The starting design is a nanobody against nuclear transport factor 2 from Anaeramoeba flamelloides. All structures and binding effects here are computed, not measured.

Target: MTDFEEIGKEFLSFYYDTFDNNREGLADLYQEESMLTYNGEQFKGQESILKKLTGLQFESIQHQLNDYQSHPSLQDSVLVSACGTIFIDKNENGINFSQVFLLAPVQGSNSYFIYNDIFSLNLN

Starting design: DVQLVESGGGLVQPGGSLRLSCAASESIAGVPYLAWYRQGPGEQRELVAVIDAARRTVYADSVKGRFTISRDNAKNMVYLLMSNLRPEDTAVYYCNRLLARPWGQGTQVTVSS

Here is the predicted structure of the unmutated complex.
């Protein structure tokens, strides 16, 4: 089908592979106007967001997607919703998560960046 | 507006190697993510490899250890070195900026005995 469905799938694949293997590589997906809520705690701007993500305390992590959806949104943005399971330090008992991204067009480019990022762990 | 043109595809035997090239119309030095994708017969396009401005790389599980992405900012080139090729690597290969449109013509890689 459509560009927004392909963009969403492509984005999630890159995001979680990079998160799980080399989180520093996510830096240029975030900009100064980007905002992350991570389990209720808010961070704004590339530096603050990356400091949070690279400061998370674990030796290894693996995101496993169960489902995702993409919608076109206002101003040529793409809304991407994902849910799945995280395995931390190779623990066989995973933790369910949900995450929502709003991908906004990069000015002067035909690509996207993360304008909003809302991550939640489902501890039950 | 950076235009990217793929080349270097061809027919190769299983176990063989091939290097794909991607020529950019403008400087790629400031481009944060450059990528190779592929689309096999009857399949959806999939992300194969990404290289960032610091030359960090990410690969699809199906190609890890066999494919190497590189960028030469001085020559405005992106490469994909493919080794130990398998029939399932048969596809049209595309080069683009991550999450960018439109797609170029691509370059056909066929792995057949």
């Amino acid at each position: 089908m459509t560009d927004f469905e392909e963009i969403g799938k492509e984005f999630l694949s890159f995001y979680y592979d990079t998160f799980d293997n080399n989180r520093e590589g996510l830096a240029d997906l975030y900009q100064e106007e980007s905002m992350l809520t991570y389990n209720g705690e808010q961070f704004k701007g590339q530096e603050s967001i990356l400091k949070k993500l690279t400061g998370l305390q674990f030796e290894s992590i693996q995101h496993q997607l169960n489902d995702y959806q993409s919608h076109p949104s206002l101003q040529d943005s793409v809304l991407v919703s994902a849910c799945g399971t995280i395995f931390i330090d190779k623990n066989e008992n995973g933790i369910n998560f949900s995450q929502v991204f709003l991908l906004a067009p990069v000015q002067g480019s035909n690509s996207y960046f993360i304008y909003n990022d809302i991550f939640s762990l489902n501890l039950n | 507006d950076v235009q990217l043109v793929e080349s270097g595809g061809g027919l190769v035997q299983p176990g063989g190697s091939l290097r794909l090239s991607c020529a950019a119309s403008e400087s790629i030095a400031g481009v944060p993510y450059l990528a190779w994708y592929r689309q096999g017969p009857g399949e959806q396009r999939e992300l194969v490899a990404v290289i960032d401005a610091a030359r960090r790389t990410v690969y699809a599980d199906s190609v890890k250890g066999r494919f190497t992405i590189s960028r030469d900012n001085a020559k405005n080139m992106v490469y994909l070195l493919m080794s130990n090729l398998r029939p399932e690597d048969t596809a049209v290969y595309y080069c683009n900026r991550l999450l960018a449109r439109p797609w170029g013509q691509g370059t056909q890689v066929t792995v057949s005995s």

Numbering runs sequentially along each chain, without an antibody scheme. The binder sits on a largely helical, acidic face of the target. CDR3 lies against target Ile7, Glu10 and Phe11 and the loop around Asn110, while CDR1 meets target Asp28 and Leu29. All three CDRs and the framework converge on target Phe14.

## Position 99

The first mutant has serine in place of Leu99, a CDR3 residue nestled against target Ile7, Glu10, Phe11 and Tyr112. Under this substitution, predicted affinity drops steeply. No reliable binding pose emerges, probably because serine is too small and polar for this mostly hydrophobic pocket.

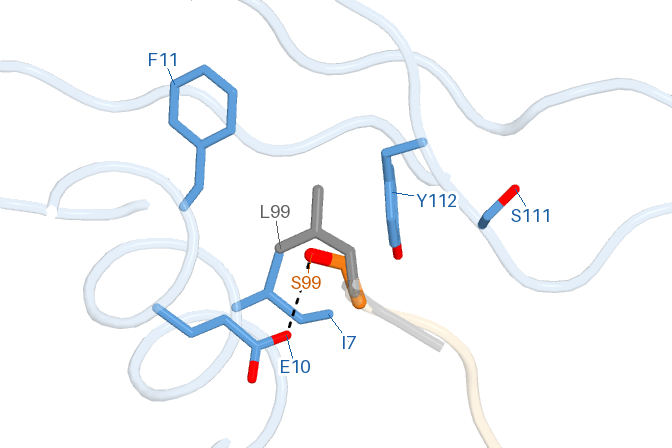
Serine in place of Leu99 near target Ile7, Phe11 and Tyr112, with the old side chain gray, the new one orange and target residues blue. Dashes in these pictures mark polar contacts in a single prediction; a bond that most other predictions lack is treated as absent in the text.

## Position 33

Aspartate goes in place of Tyr33 in CDR1, which rests on target Phe14, Asp28 and Leu29 and hydrogen-bonds to the backbone of Gly25, Asp28 and Leu29. This may render the binder far less potent than the parent sequence, the best design so far. Its modelled placement is uncertain. Aspartate likely falls short of those backbone groups and repels target Asp28.

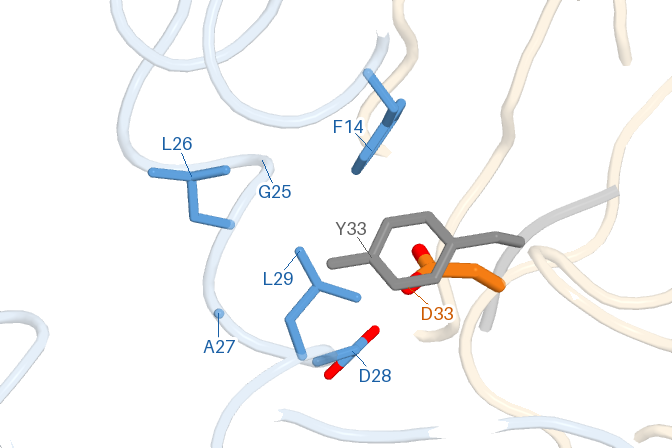
Aspartate in place of Tyr33, near target Phe14, Asp28 and Leu29.

## Position 56

Tyrosine goes in place of Arg56, a CDR2 residue lying against target Glu24. With it, the binder is predicted to bind about as before. The ring only grazes target Asn22 and Glu24, and CDR3 loses some contact with target Asn110. The position seems tolerant, but the parent sequence stays.

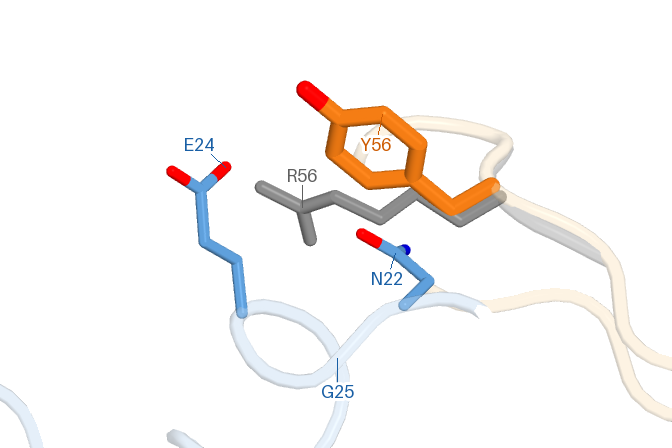
Tyrosine in place of Arg56, near target Asn22 and Glu24.

## Position 98

Histidine goes in place of Leu98 in CDR3, which touches target Phe14 and makes a backbone hydrogen bond to Ser111. The predicted interface becomes much weaker, with no dependable pose. A polar ring may be a poor partner for target Phe14.

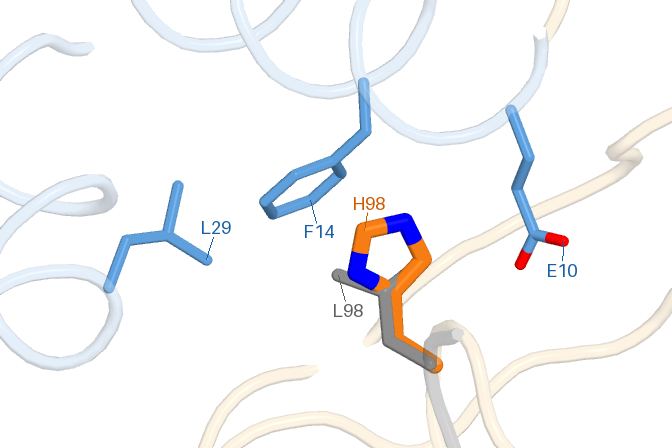
Histidine in place of Leu98, near target Glu10, Phe14 and Leu29.

## Positions 97 and 98

This mutant has lysine in place of Arg97, which hydrogen-bonds to target Ser109 and Asn110, and phenylalanine in place of Leu98, beside target Phe14. Incorporating both is expected to boost affinity, and they enter the parent sequence. Lysine keeps the hydrogen bonds, while phenylalanine covers target Glu10 as well as Phe14. Fuller packing may outweigh hydrogen bonds lost from binder Gln44 and Leu99, though neither substitution can be credited alone.

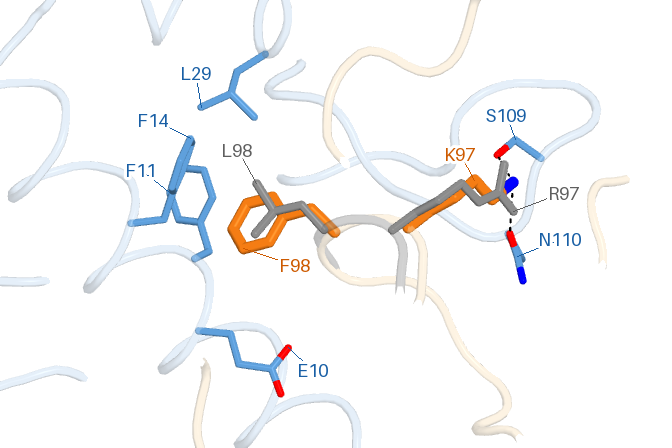
Lysine in place of Arg97 and phenylalanine in place of Leu98, with target Glu10, Phe14, Ser109 and Asn110.

## Position 32

Arginine goes in place of Pro32, which leans on target Asp28 from CDR1. Computed affinity falls sharply, and the binder finds no convincing pose. Although arginine could complement the acid, the loop may need proline's rigidity or compactness.

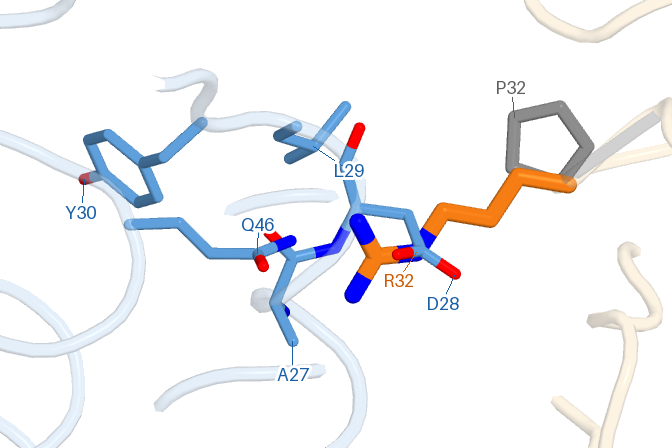
Arginine in place of Pro32, overlaid on the earlier pose near target Asp28 and Leu29.

## Position 33, arginine

Arginine goes in place of Tyr33, the ring lying between target Phe14 and Asp28. The prediction is a far less potent binder. Arginine still touches target Phe14, Asp28 and Leu29 but makes none of tyrosine's hydrogen bonds to the backbone, suggesting that packing alone is insufficient.

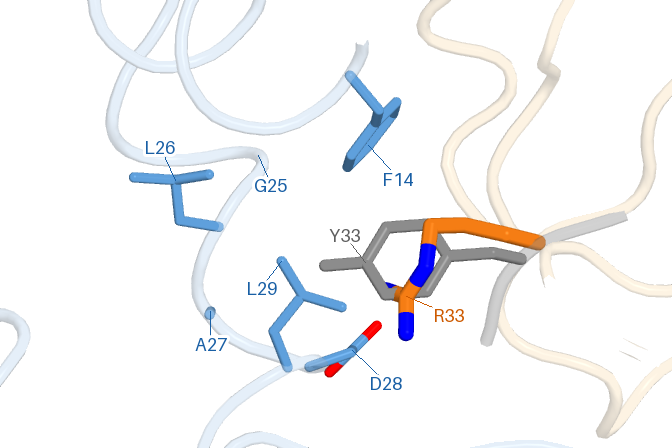
Arginine in place of Tyr33, near target Gly25, Asp28 and Leu29.

## Position 58

Serine goes in place of Val58 in CDR2, which contacts target Phe14 and Asp17. With this change, the binder is predicted to bind more tightly, and the mutant becomes the parent sequence. Serine still touches Phe14 and hydrogen-bonds to Asp17, which also gains a salt bridge from binder Lys64. A hydroxyl probably suits this carboxylate better than valine's methyl groups do.

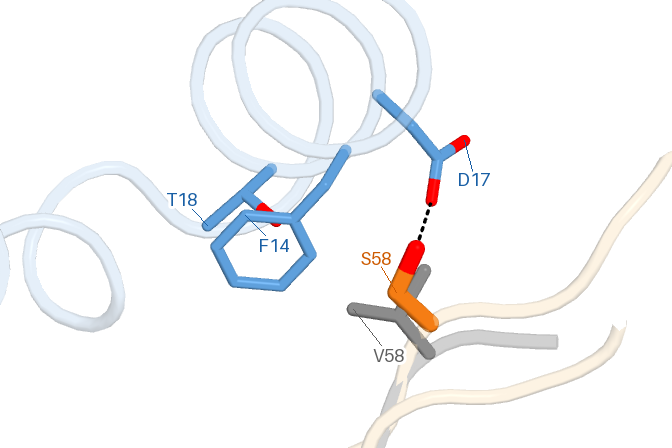
Serine in place of Val58, with target Phe14, Asp17 and Thr18.

## Position 33, asparagine

Asparagine goes in place of Tyr33, which now hydrogen-bonds to the backbone of target Gly25 and Asp28. The modelled interface becomes far weaker. Asparagine seems too short, merely brushing target Asp28 and Leu29. The bonds to target Asp17 also disappear, and binder Asp52 comes close to the like charge of target Asp28.

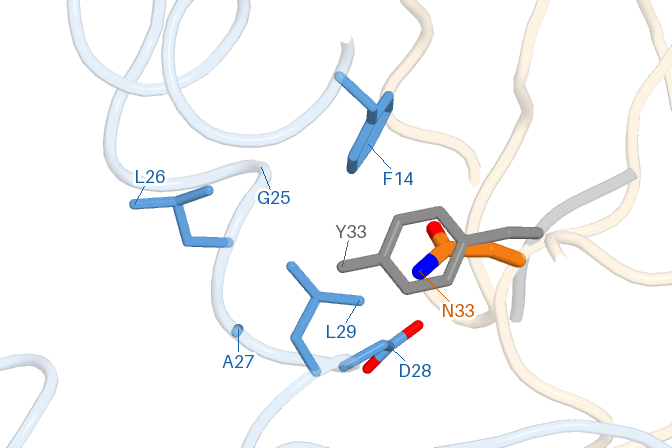
Asparagine in place of Tyr33, near target Gly25, Asp28 and Leu29.

## Position 98, valine

Valine goes in place of Phe98, which spans target Glu10 and Phe14. Incorporating it is expected to reduce affinity greatly. Valine keeps Phe14 and the backbone bond to target Ser111 but misses Glu10, and the binder's Lys64 salt bridge is lost. Taken with histidine, this suggests the site needs both bulk and hydrophobicity.

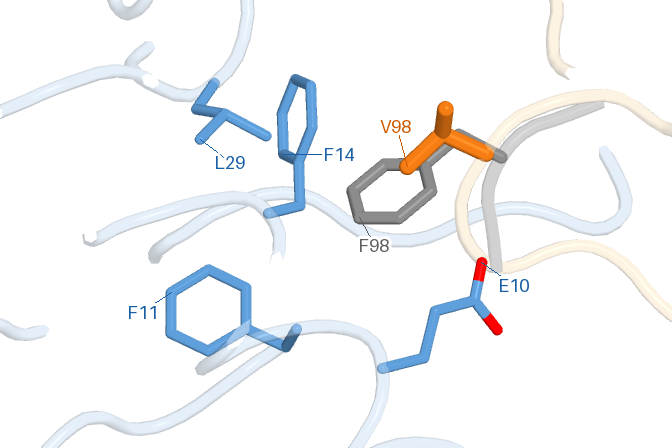
Valine in place of Phe98, near target Glu10 and Phe14.

## Position 52

Serine goes in place of Asp52, a CDR2 residue that just skims target Gly25. Predicted affinity moves downward. Serine has no lasting contact with the target, while binder Arg56 gains a hydrogen bond to target Asn22. These contacts do not explain the decline.

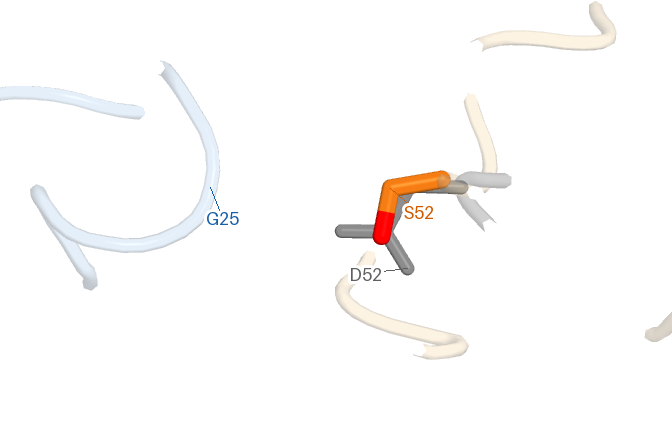
Serine in place of Asp52, near target Gly25.

## Position 58, glycine

Glycine goes in place of Ser58, which touches target Phe14 and hydrogen-bonds to Asp17. This may render the binder much less potent than the parent sequence, and no trustworthy pose is found. Unlike valine or serine, glycine offers no side chain to pack, and it may also loosen the backbone.

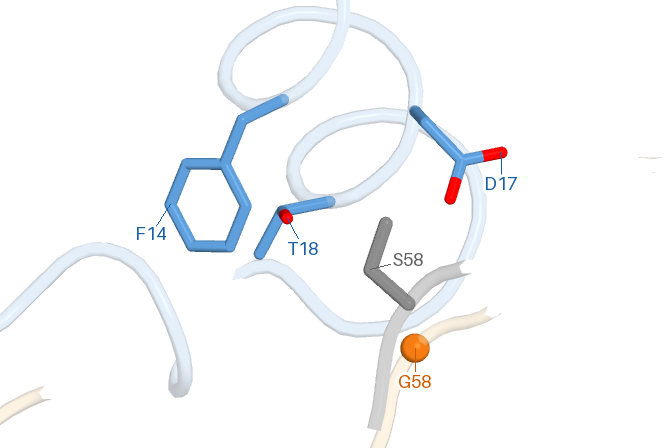
Glycine in place of Ser58, near target Phe14 and Asp17.

## Positions 33 and 59

This mutant has phenylalanine in place of both Tyr33, with its bonds to the target backbone, and Tyr59, a CDR2 residue in glancing contact with target Asp17. The binder is predicted to bind far more loosely. Both rings keep their neighbours, but Phe33 lacks the hydrogen bonds. Its missing hydroxyl is a plausible cause, though position 59 could contribute.

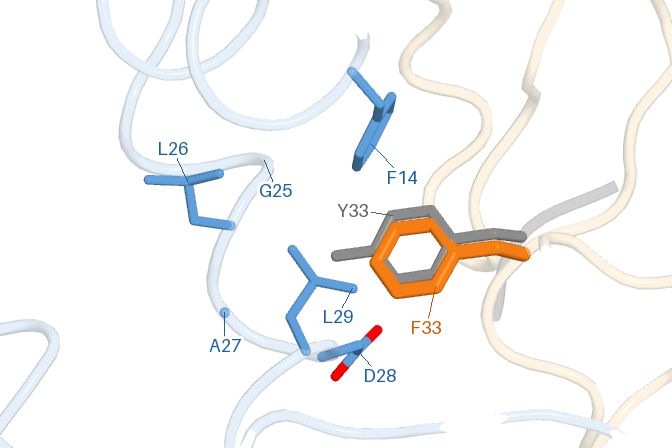
Phenylalanine in place of Tyr33, near target Phe14, Gly25 and Asp28.

## Position 33, isoleucine

Isoleucine goes in place of Tyr33, which packs against target Phe14, Asp28 and Leu29. The computed interface becomes much weaker. The binder adopts another pose, with isoleucine against target Asn39 and Leu121. A branched hydrocarbon apparently cannot hold the original site.

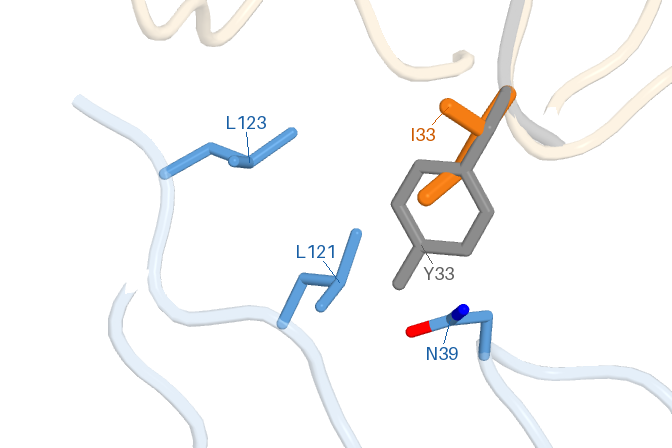
Isoleucine in place of Tyr33 near target Asn39 and Leu121, with the old binder overlaid on the new pose.

## Position 53

Arginine goes in place of Ala53, a CDR2 residue with no consistent target contact. Incorporating it is predicted to boost affinity, and it joins the parent sequence. The long, positive side chain forms a salt bridge with target Asp28, likely adding attraction without sacrificing an existing contact.

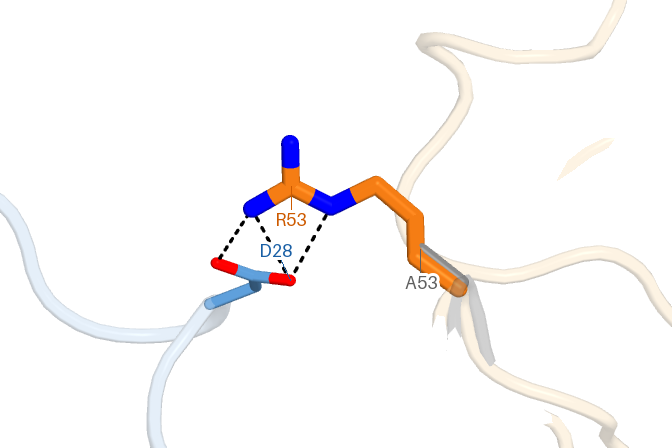
Arginine in place of Ala53, with target Asp28.

## Position 101

Tyrosine goes in place of Arg101 in CDR3, which forms salt bridges with target Asp3, Glu6 and Glu10. Predicted affinity falls steeply, leaving no credible pose. A neutral ring presumably cannot replace a positive charge in this acidic cluster.

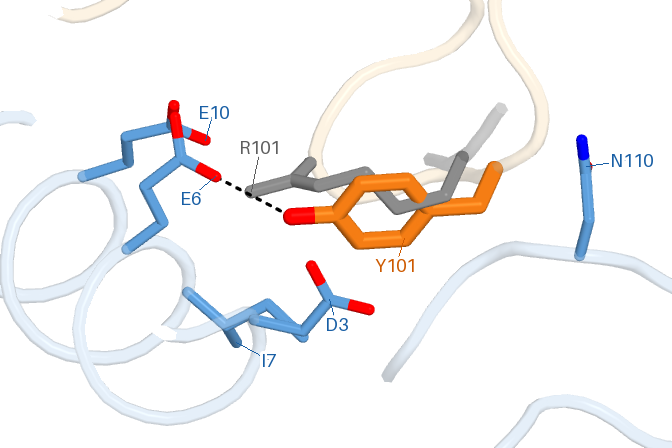
Tyrosine in place of Arg101, near target Asp3, Glu6 and Glu10.

## The resulting design

The best design carries Arg53, Ser58, Lys97 and Phe98. It is predicted to bind far better than the starting design, with a confidently modelled interface.

Final sequence: DVQLVESGGGLVQPGGSLRLSCAASESIAGVPYLAWYRQGPGEQRELVAVIDRARRTSYADSVKGRFTISRDNAKNMVYLLMSNLRPEDTAVYYCNKFLARPWGQGTQVTVSS

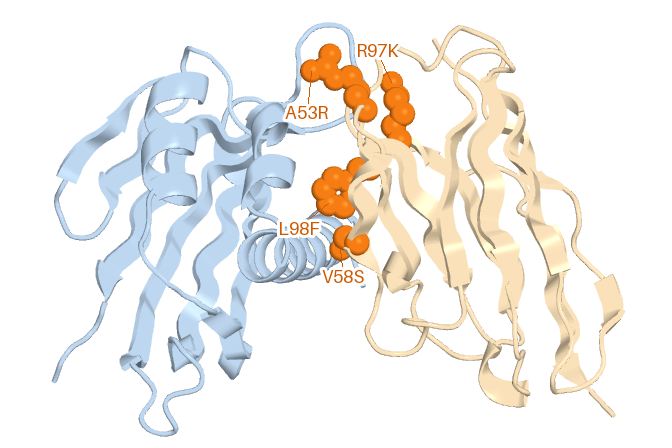
The final complex, with the target pale blue, the binder pale orange and the changed side chains as orange spheres.

## What this target wants

The predictions favor a hydrophobic center ringed by polar and positive groups. On the binder, Leu99 fills the pocket by target Ile7, Phe11 and Tyr112, and a large hydrophobic residue at 98 covers target Phe14. Position 33 favors tyrosine, which combines packing with hydrogen bonds to the target backbone.

Around this center, the target's acids favor binder Arg101 at Asp3, Glu6 and Glu10, Arg53 at Asp28, and Ser58 with Lys64 at Asp17. Binder position 56 appears more forgiving.

The predictions argue against small or polar residues at binder positions 98 and 99, glycine at 58, and replacing Pro32, Tyr33, Asp52 or Arg101. Positive charge is favored where it reaches an acid without displacing a residue that already fits.